The starting design is a nanobody modelled against a DUF1844 domain-containing protein from Nitrospirota, lying across several helices and a neighbouring loop.

Target sequence: MAESDAAHQAPAFPVTFSSFVISLGSSSLMLMGEKLDPQQQAVPVNLPQAKEIIDLLSVLEEKTKGNLTSEEQTVLRDMLYALRMKYVSLSSGK

Starting nanobody: EVQLQASGGGLVQPGGSLRLSCAASGIKYIILAMSWYRQAPGKQREVVATISFGGKTKYQDSVEGRFTISRDMAKNTVYLQMNSLKPEDTAVYFCNARVILRDIRDYWGQGTQVTVSS

Predicted starting complex, target first:
């Protein structure tokens, strides 16, 4: 089936601004101890790296101001909100 | 309001096939993963298959090669194609979506019964 097509990957994952934001934000969540799916192995928490990703997404928010669709704005805003809330929770010793 | 509607269960003979579907509504834009779980009588609910946001799939060892999870991103719908069914696959099957909605949350669909009997 799909594996016999090694020279061609089915594009099940669209490359868009939104998918990039979700992918990058997901990496930060994993570094903050979140499991993105139930079969994922937990990784050690690394707050400094997670913060770097949050900062990068914050830079992207600033640099893309006025140039995003409403869908793109919503994705970026919701992701940053979730990341910042998780980061604050962990940094406060919660 | 986020809702998951699972369907496609039924009674089949060993070696048969079923296709489950689970349509998500009320989820705006961020679905981190969708999964199928199952729970047989007297057992704990266990994950069977997962598809991540990026499209990567993972399977419980006992179903790998027989079950295939897939999705239609436009419809926010996930499917579980179950082939070569065995009596041990008998269970109530549940779909789950892990999403971001203010925080990370899990939403569960109603179960759909799959019965494999000779």
């Amino acid at each position: 089936m799909a594996e016999s097509d090694a020279a061609h990957q089915a594009p099940a994952f669209p490359v868009t601004f939104s998918s990039f934001v979700i992918s990058l934000g997901s990496s930060s969540l994993m570094l903050m101890g979140e499991k993105l799916d139930p079969q994922q192995q937990a990784v050690p928490v690394n707050l400094p790296q997670a913060k770097e990703i949050i900062d990068l997404l914050s830079v992207l928010e600033e640099k893309t101001k006025g140039n995003l669709t409403s869908e793109e704005q919503t994705v970026l805003r919701d992701m940053l909100y979730a990341l910042r809330m998780k980061y604050v929770s962990l940094s406060s010793g919660k | 309001e986020v809702q998951l509607q699972a369907s496609g269960g039924g009674l089949v003979q060993p070696g048969g096939s079923l296709r489950l579907s689970c349509a998500a509504s009320g989820i705006k834009y961020i679905i981190l993963a969708m999964s199928w779980y199952r729970q047989a009588p007297g057992k704990q609910r266990e994950v069977v298959a997962t598809i991540s946001f990026g499209g990567k799939t993972k399977y419980q060892d006992s179903v790998e090669g027989r079950f295939t999870i897939s999705r239609d991103m436009a419809k926010n719908t996930v499917y579980l194609q179950m082939n070569s069914l065995k009596p041990e696959d008998t269970a109530v099957y549940f779909c789950n979506a892990r999403v971001i909605l203010r925080d990370i949350r899990d939403y569960w669909g109603q179960g759909t019964q799959v019965t494999v009997s000779s």

Residues are numbered sequentially along each chain, not by an antibody scheme, and belong to the binder unless marked as the target's. All structures and outcomes here come from computation, not measurement.

On the helical side, I30 rests on target I22, V75 and M79, and F53 on target F13, S19 and I22. CDR3 reaches from target Y81 across to the target loop running from E34 to Q39, which A33, Y37, V47, T50 and K58 also hold. Each step alters the incumbent, the best design so far.

The first step is A33I, in CDR1, where alanine touches target D37. A33I on the target: probable impairment, by prediction. Isoleucine adds target L36, but T50 loses a backbone hydrogen bond with target Q39, suggesting that extra bulk displaces the loop.

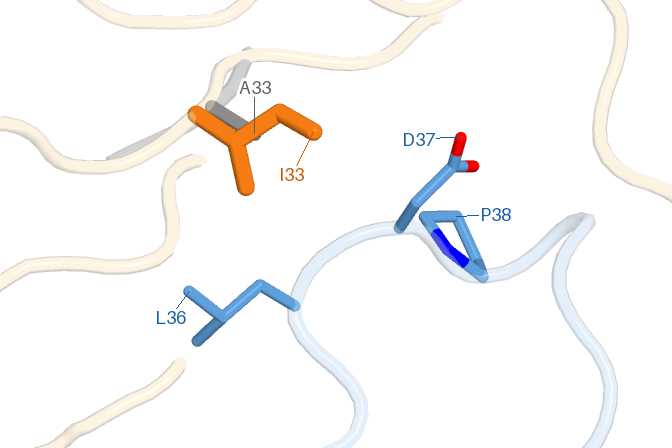
A33I beside target L36, D37 and P38, with the old side chain gray, the new one orange and target residues blue. Each close-up shows one of several predicted models, with close polar atoms joined by dashes; only those that persist from model to model count as bonds in the text.

Next come Y59L, I100Y and R102I. Y59 in CDR2 grazes target Q39, while in CDR3 I100 meets target M79 and A82, and R102 target Y81. What happens to predicted binding is that it drops sharply. No reliable pose emerges; tyrosine may crowd the helix, but the changes cannot be separated.

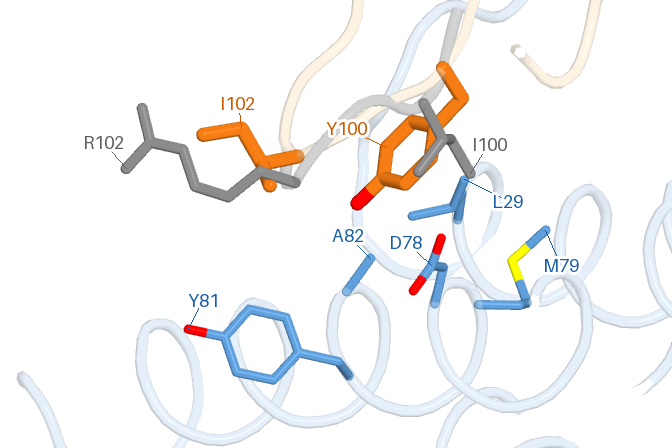
I100Y and R102I near target L29, M79, Y81 and A82.

I30M, L32F and Y59S alter the CDR1 isoleucine on the helices, a leucine brushing target S26, L29 and L36, and the tyrosine near target Q39. This variant is expected to be less able to bind. F32 settles against target I22, L29, L36 and M79, but M30 lacks the contact with target V75, a loss that may outweigh the gain.

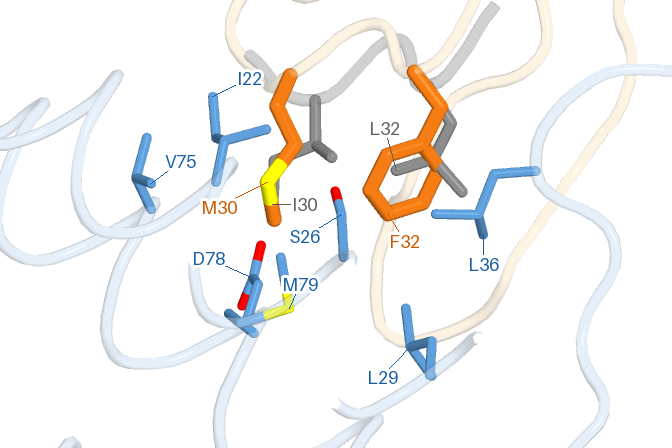
I30M and L32F among target I22, L29, L36, V75 and M79.

I104V trims a CDR3 side chain lying on target L29 and E34. The prediction for I104V: probable improvement, and it becomes the incumbent. Valine keeps both partners with one carbon fewer, while I100 leaves target A82. The contacts do not explain the gain.

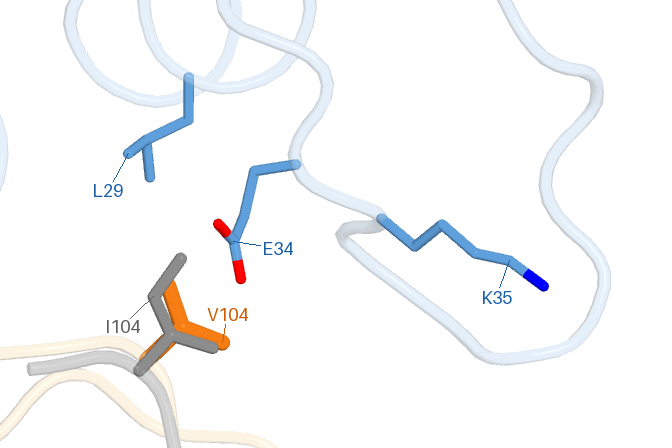
I104V beside target L29, E34 and K35.

V104H replaces that valine, still on target L29 and E34. With this change, computed binding goes far down. The model cannot place the binder with confidence; perhaps a larger, polar ring fits poorly against the target's leucine.

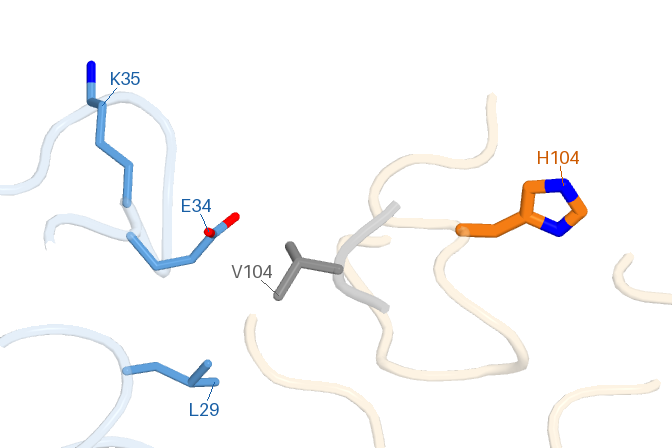
V104H laid onto the earlier pose, near target L29, E34 and K35.

The next step combines L32M, Y59L and R98Y. L32 and Y59 touch the target only lightly, whereas R98 in CDR3 hydrogen-bonds to the backbone of target K35 and leans on target L36. The variant is predicted to leave the binder less able to bind. M32 meets target I22, S26 and L36, and Y98 lines target K35 through P38, but this packing may not repay the lost arginine bond.

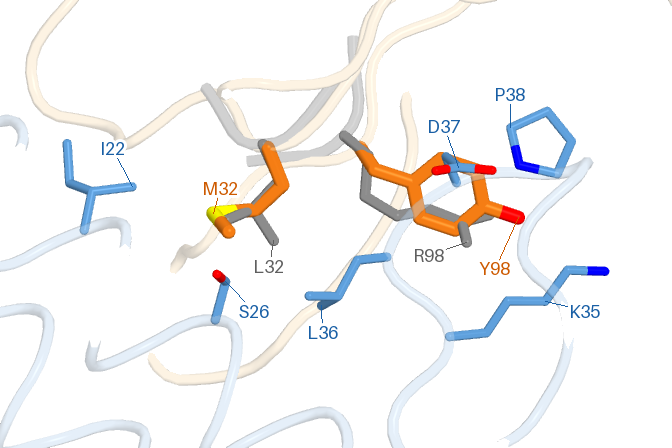
R98Y and L32M with target I22, S26 and K35 through P38.

R98A, R102L and D103E replace the arginines on target K35, L36 and Y81, and lengthen an aspartate skimming target A82. Their modelled effect: probable large impairment. No dependable pose remains to inspect, though removing two long, charged side chains may leave CDR3 poorly supported.

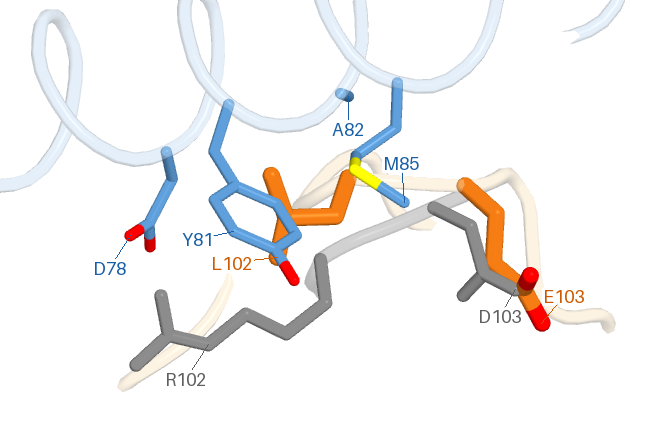
R102L and D103E laid onto the earlier pose, near target Y81 and A82.

I100L moves the branch in a side chain touching target M79. What happens to predicted binding is that it stays about level, so the change is not kept. Leucine adds target A82 while V104 loses target L29, possibly an even trade.

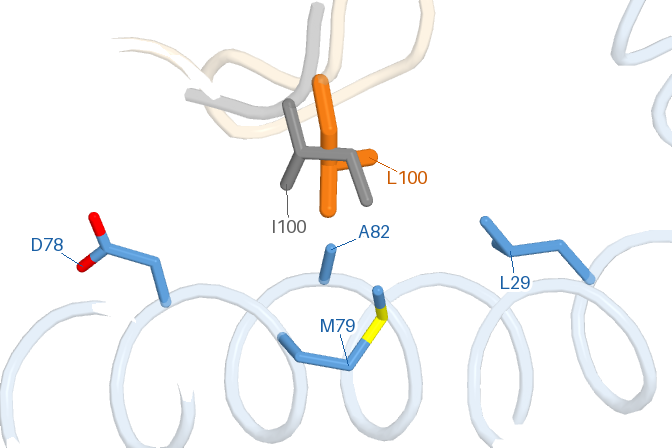
I100L beside target L29, D78, M79 and A82.

A33F, R102F and D103E change the residues on target D37 and Y81 and the one near target A82. The resulting binder is expected to bind less well. F33 adds target L36, but T50 leaves target D37 and F102 scarcely reaches target Y81. Crowding at 33 and a looser hold at 102 are both plausible causes.

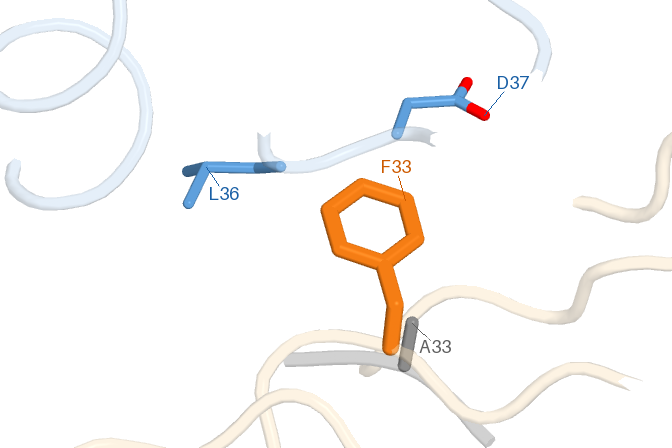
A33F beside target L36 and D37.

Y29P, G54N and D103E lie at the margins: Y29 in CDR1 has no lasting contact, G54 in CDR2 grazes target F13, and D103 grazes target A82. The prediction for this trio: probable improvement, and all three join the incumbent. None gains a firm contact, although F53 shifts from target F13 and S19 to target S23. An effect on loop shape, perhaps stiffening by proline, is possible but unproven.

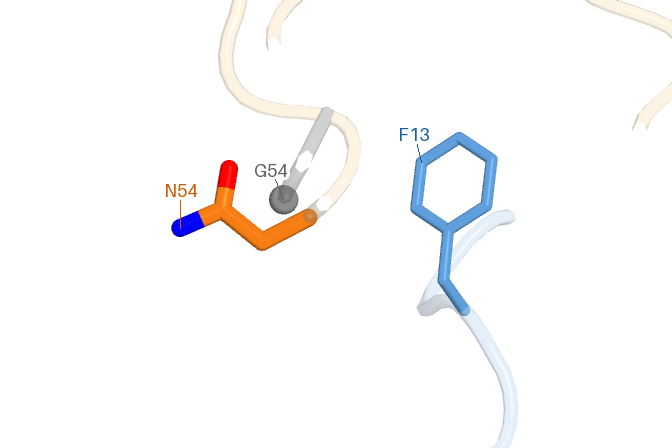
G54N beside target F13.

R98N shortens the residue holding target K35 and L36. Computed binding essentially stays put, and the incumbent keeps arginine. Asparagine only brushes target L36, but a new backbone-to-backbone hydrogen bond between N54 and target F13 may compensate.

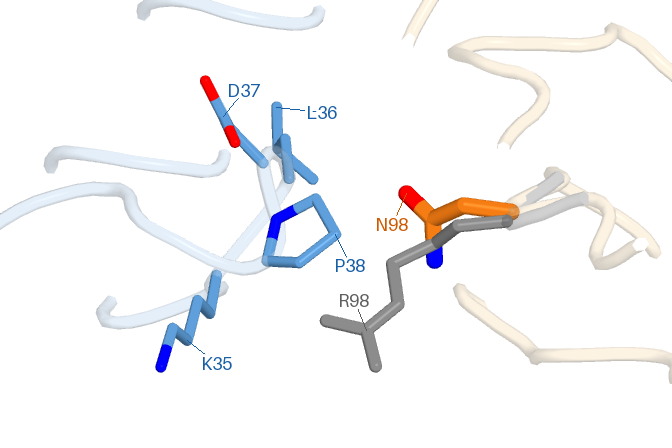
R98N beside target K35, L36, D37 and P38.

Now take L32F, K56S and I100L. L32 skims target I22, S26, L29 and L36, K56 in CDR2 has no steady partner, and I100 rests on target M79. This variant is predicted to be better able to bind, and becomes the incumbent. F32 presses on target L29, L36 and M79, L100 on target M79 and A82, and S52 gains a hydrogen bond to target D37. The two hydrophobic changes may fill this surface jointly, though no single change can take the credit.

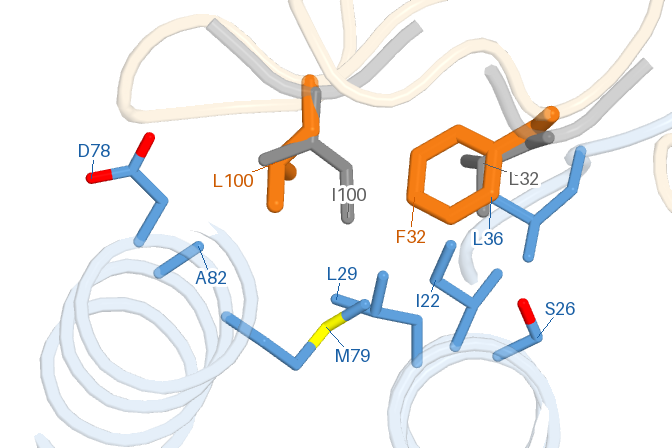
I100L and L32F among target L29, L36, M79 and A82.

K28T, F32L and L101R alter two loop residues without stable contacts and take the ring off target L29, L36 and M79. Their computed effect: probable impairment. Leucine makes only glancing contacts and V104 loses target L36, consistent with an underfilled hydrophobic patch, although the other changes may contribute.

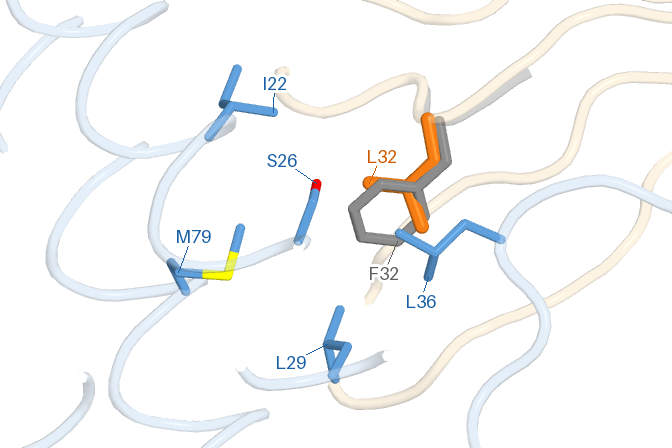
F32L among target I22, S26, L29, L36 and M79.

F32L, N54G and L100G shrink both residues on target M79, along with the asparagine near target F13. What happens to predicted binding is that it falls steeply. There is no trustworthy pose; lost hydrophobic bulk and the flexibility of two glycines are likely reasons.

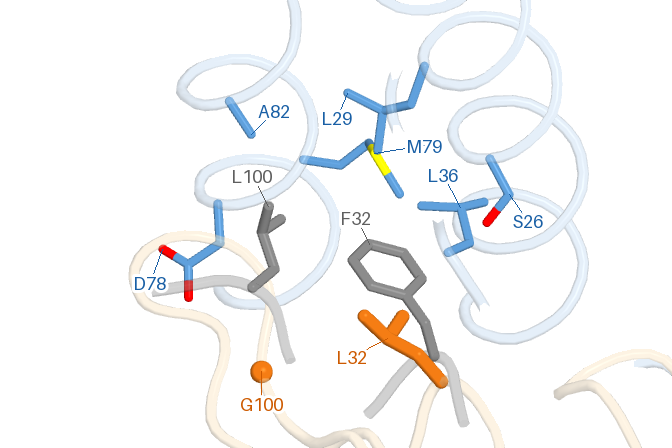
F32L and L100G near target L29, L36, M79 and A82.

F32R, A33T and L100Y change the same pair on target M79, plus the alanine on target D37. The variant is expected to be far less able to bind. Its placement is again uncertain. Burying a charge among hydrophobic residues is generally costly, and the added bulk at 33 and 100 may also hurt.

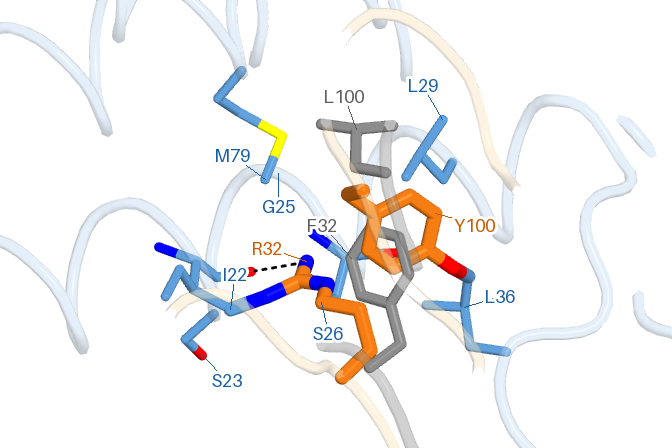
F32R and L100Y near target I22, S26, L29, L36 and M79.

L100I alone restores isoleucine where leucine meets target M79 and A82. L100I on the modelled target: probable large impairment. Both contacts persist and others appear nearby, so contacts do not account for it. Since the two isomers were about equal earlier, the preference seems to depend on the surroundings, possibly F32.

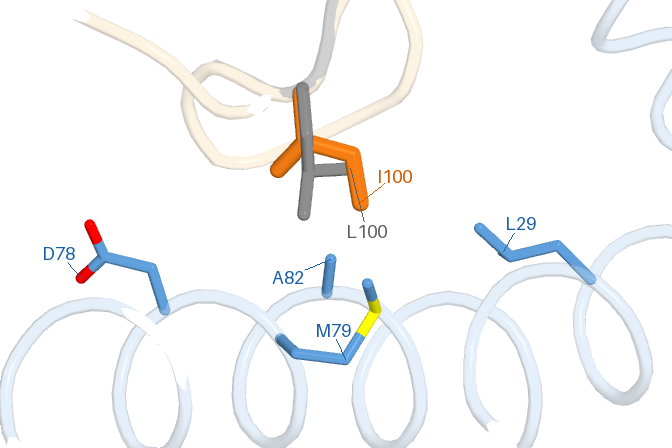
L100I beside target L29, D78, M79 and A82.

K58T replaces a CDR2 lysine that now forms a salt bridge with target D37 and rests on target Q39. Predicted binding stays about where it was, and lysine is retained. Threonine still touches target Q39, but the salt bridge and the S52 hydrogen bond to target D37 disappear. These may add little because water competes for such polar groups.

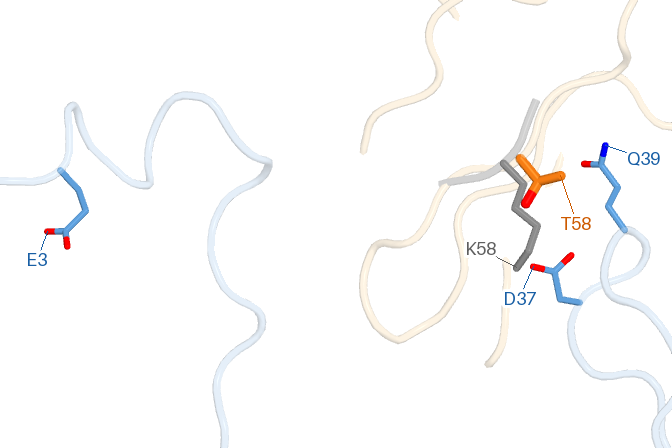
K58T near target E3, D37 and Q39.

F32V, F53R and R98Y replace the ring on target L29, L36 and M79, the ring on target F13 and I22, and the arginine bonded to target K35. The variant is predicted to leave the binder much less able to bind. V32 keeps only target L36 and R53 only target I22, while Y98 lies along the loop without the hydrogen bond. Lost aromatic packing is a likely contributor.

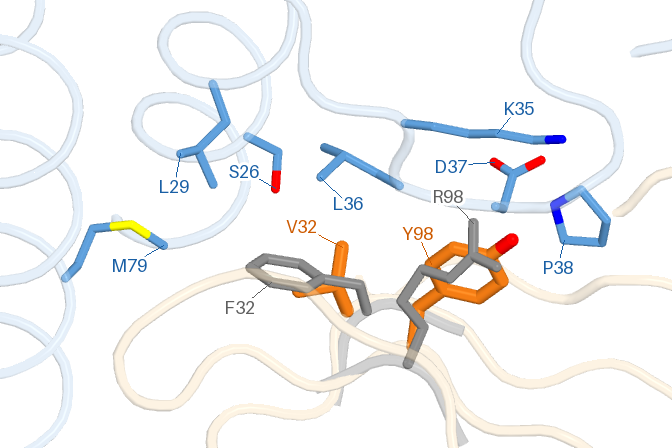
R98Y and F32V with target L29, K35 through P38, and M79.

S35W enlarges a CDR1 serine that just reaches target P38. The prediction for S35W: probable impairment. Tryptophan lies against that proline, but Y37 loses it, T50 loses its backbone hydrogen bond with target Q39, and V104 leaves target L36. The large ring seems to displace more than it supplies.

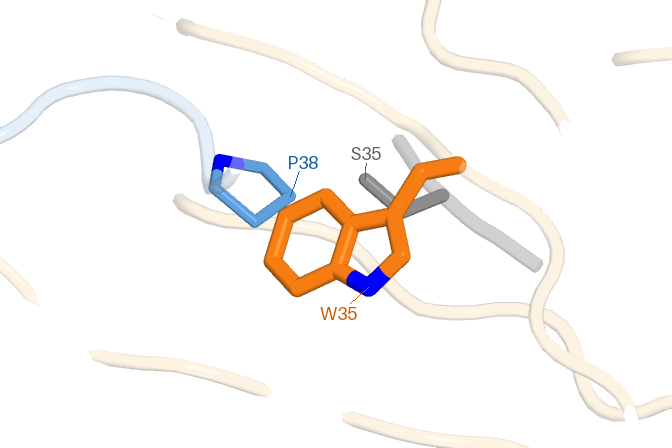
S35W beside target P38.

The best design overall carries Y29P, L32F, G54N, K56S, I100L, D103E and I104V. It is predicted to bind far better than the start, with a confidently modelled interface.

Final nanobody: EVQLQASGGGLVQPGGSLRLSCAASGIKPIIFAMSWYRQAPGKQREVVATISFNGSTKYQDSVEGRFTISRDMAKNTVYLQMNSLKPEDTAVYFCNARVLLREVRDYWGQGTQVTVSS

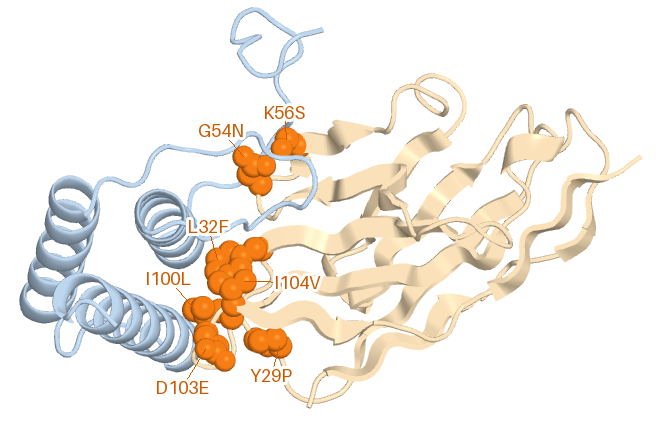
The final complex, with the target pale blue, the binder pale orange and side chains that differ from the start as orange spheres.

The predictions favor a closely fitted hydrophobic cover over target L29, L36, M79 and A82: phenylalanine at binder position 32 together with leucine at 100, and a compact valine at 104. I30 and F53 extend that cover over target I22, and R102 lies on target Y81, although none of these three was changed alone.

Along the target's loop, the predictions favor small residues at binder positions 33 and 35, leaving Y37 on target P38 and T50 bonded to target Q39. Positions 58 and 98 each tolerate a smaller, neutral polar side chain. The things to avoid are bulk against that loop, histidine at 104, isoleucine at 100 in the final setting, and combinations that shrink or charge the aromatics at 32 and 53 or put glycine or tyrosine at 100.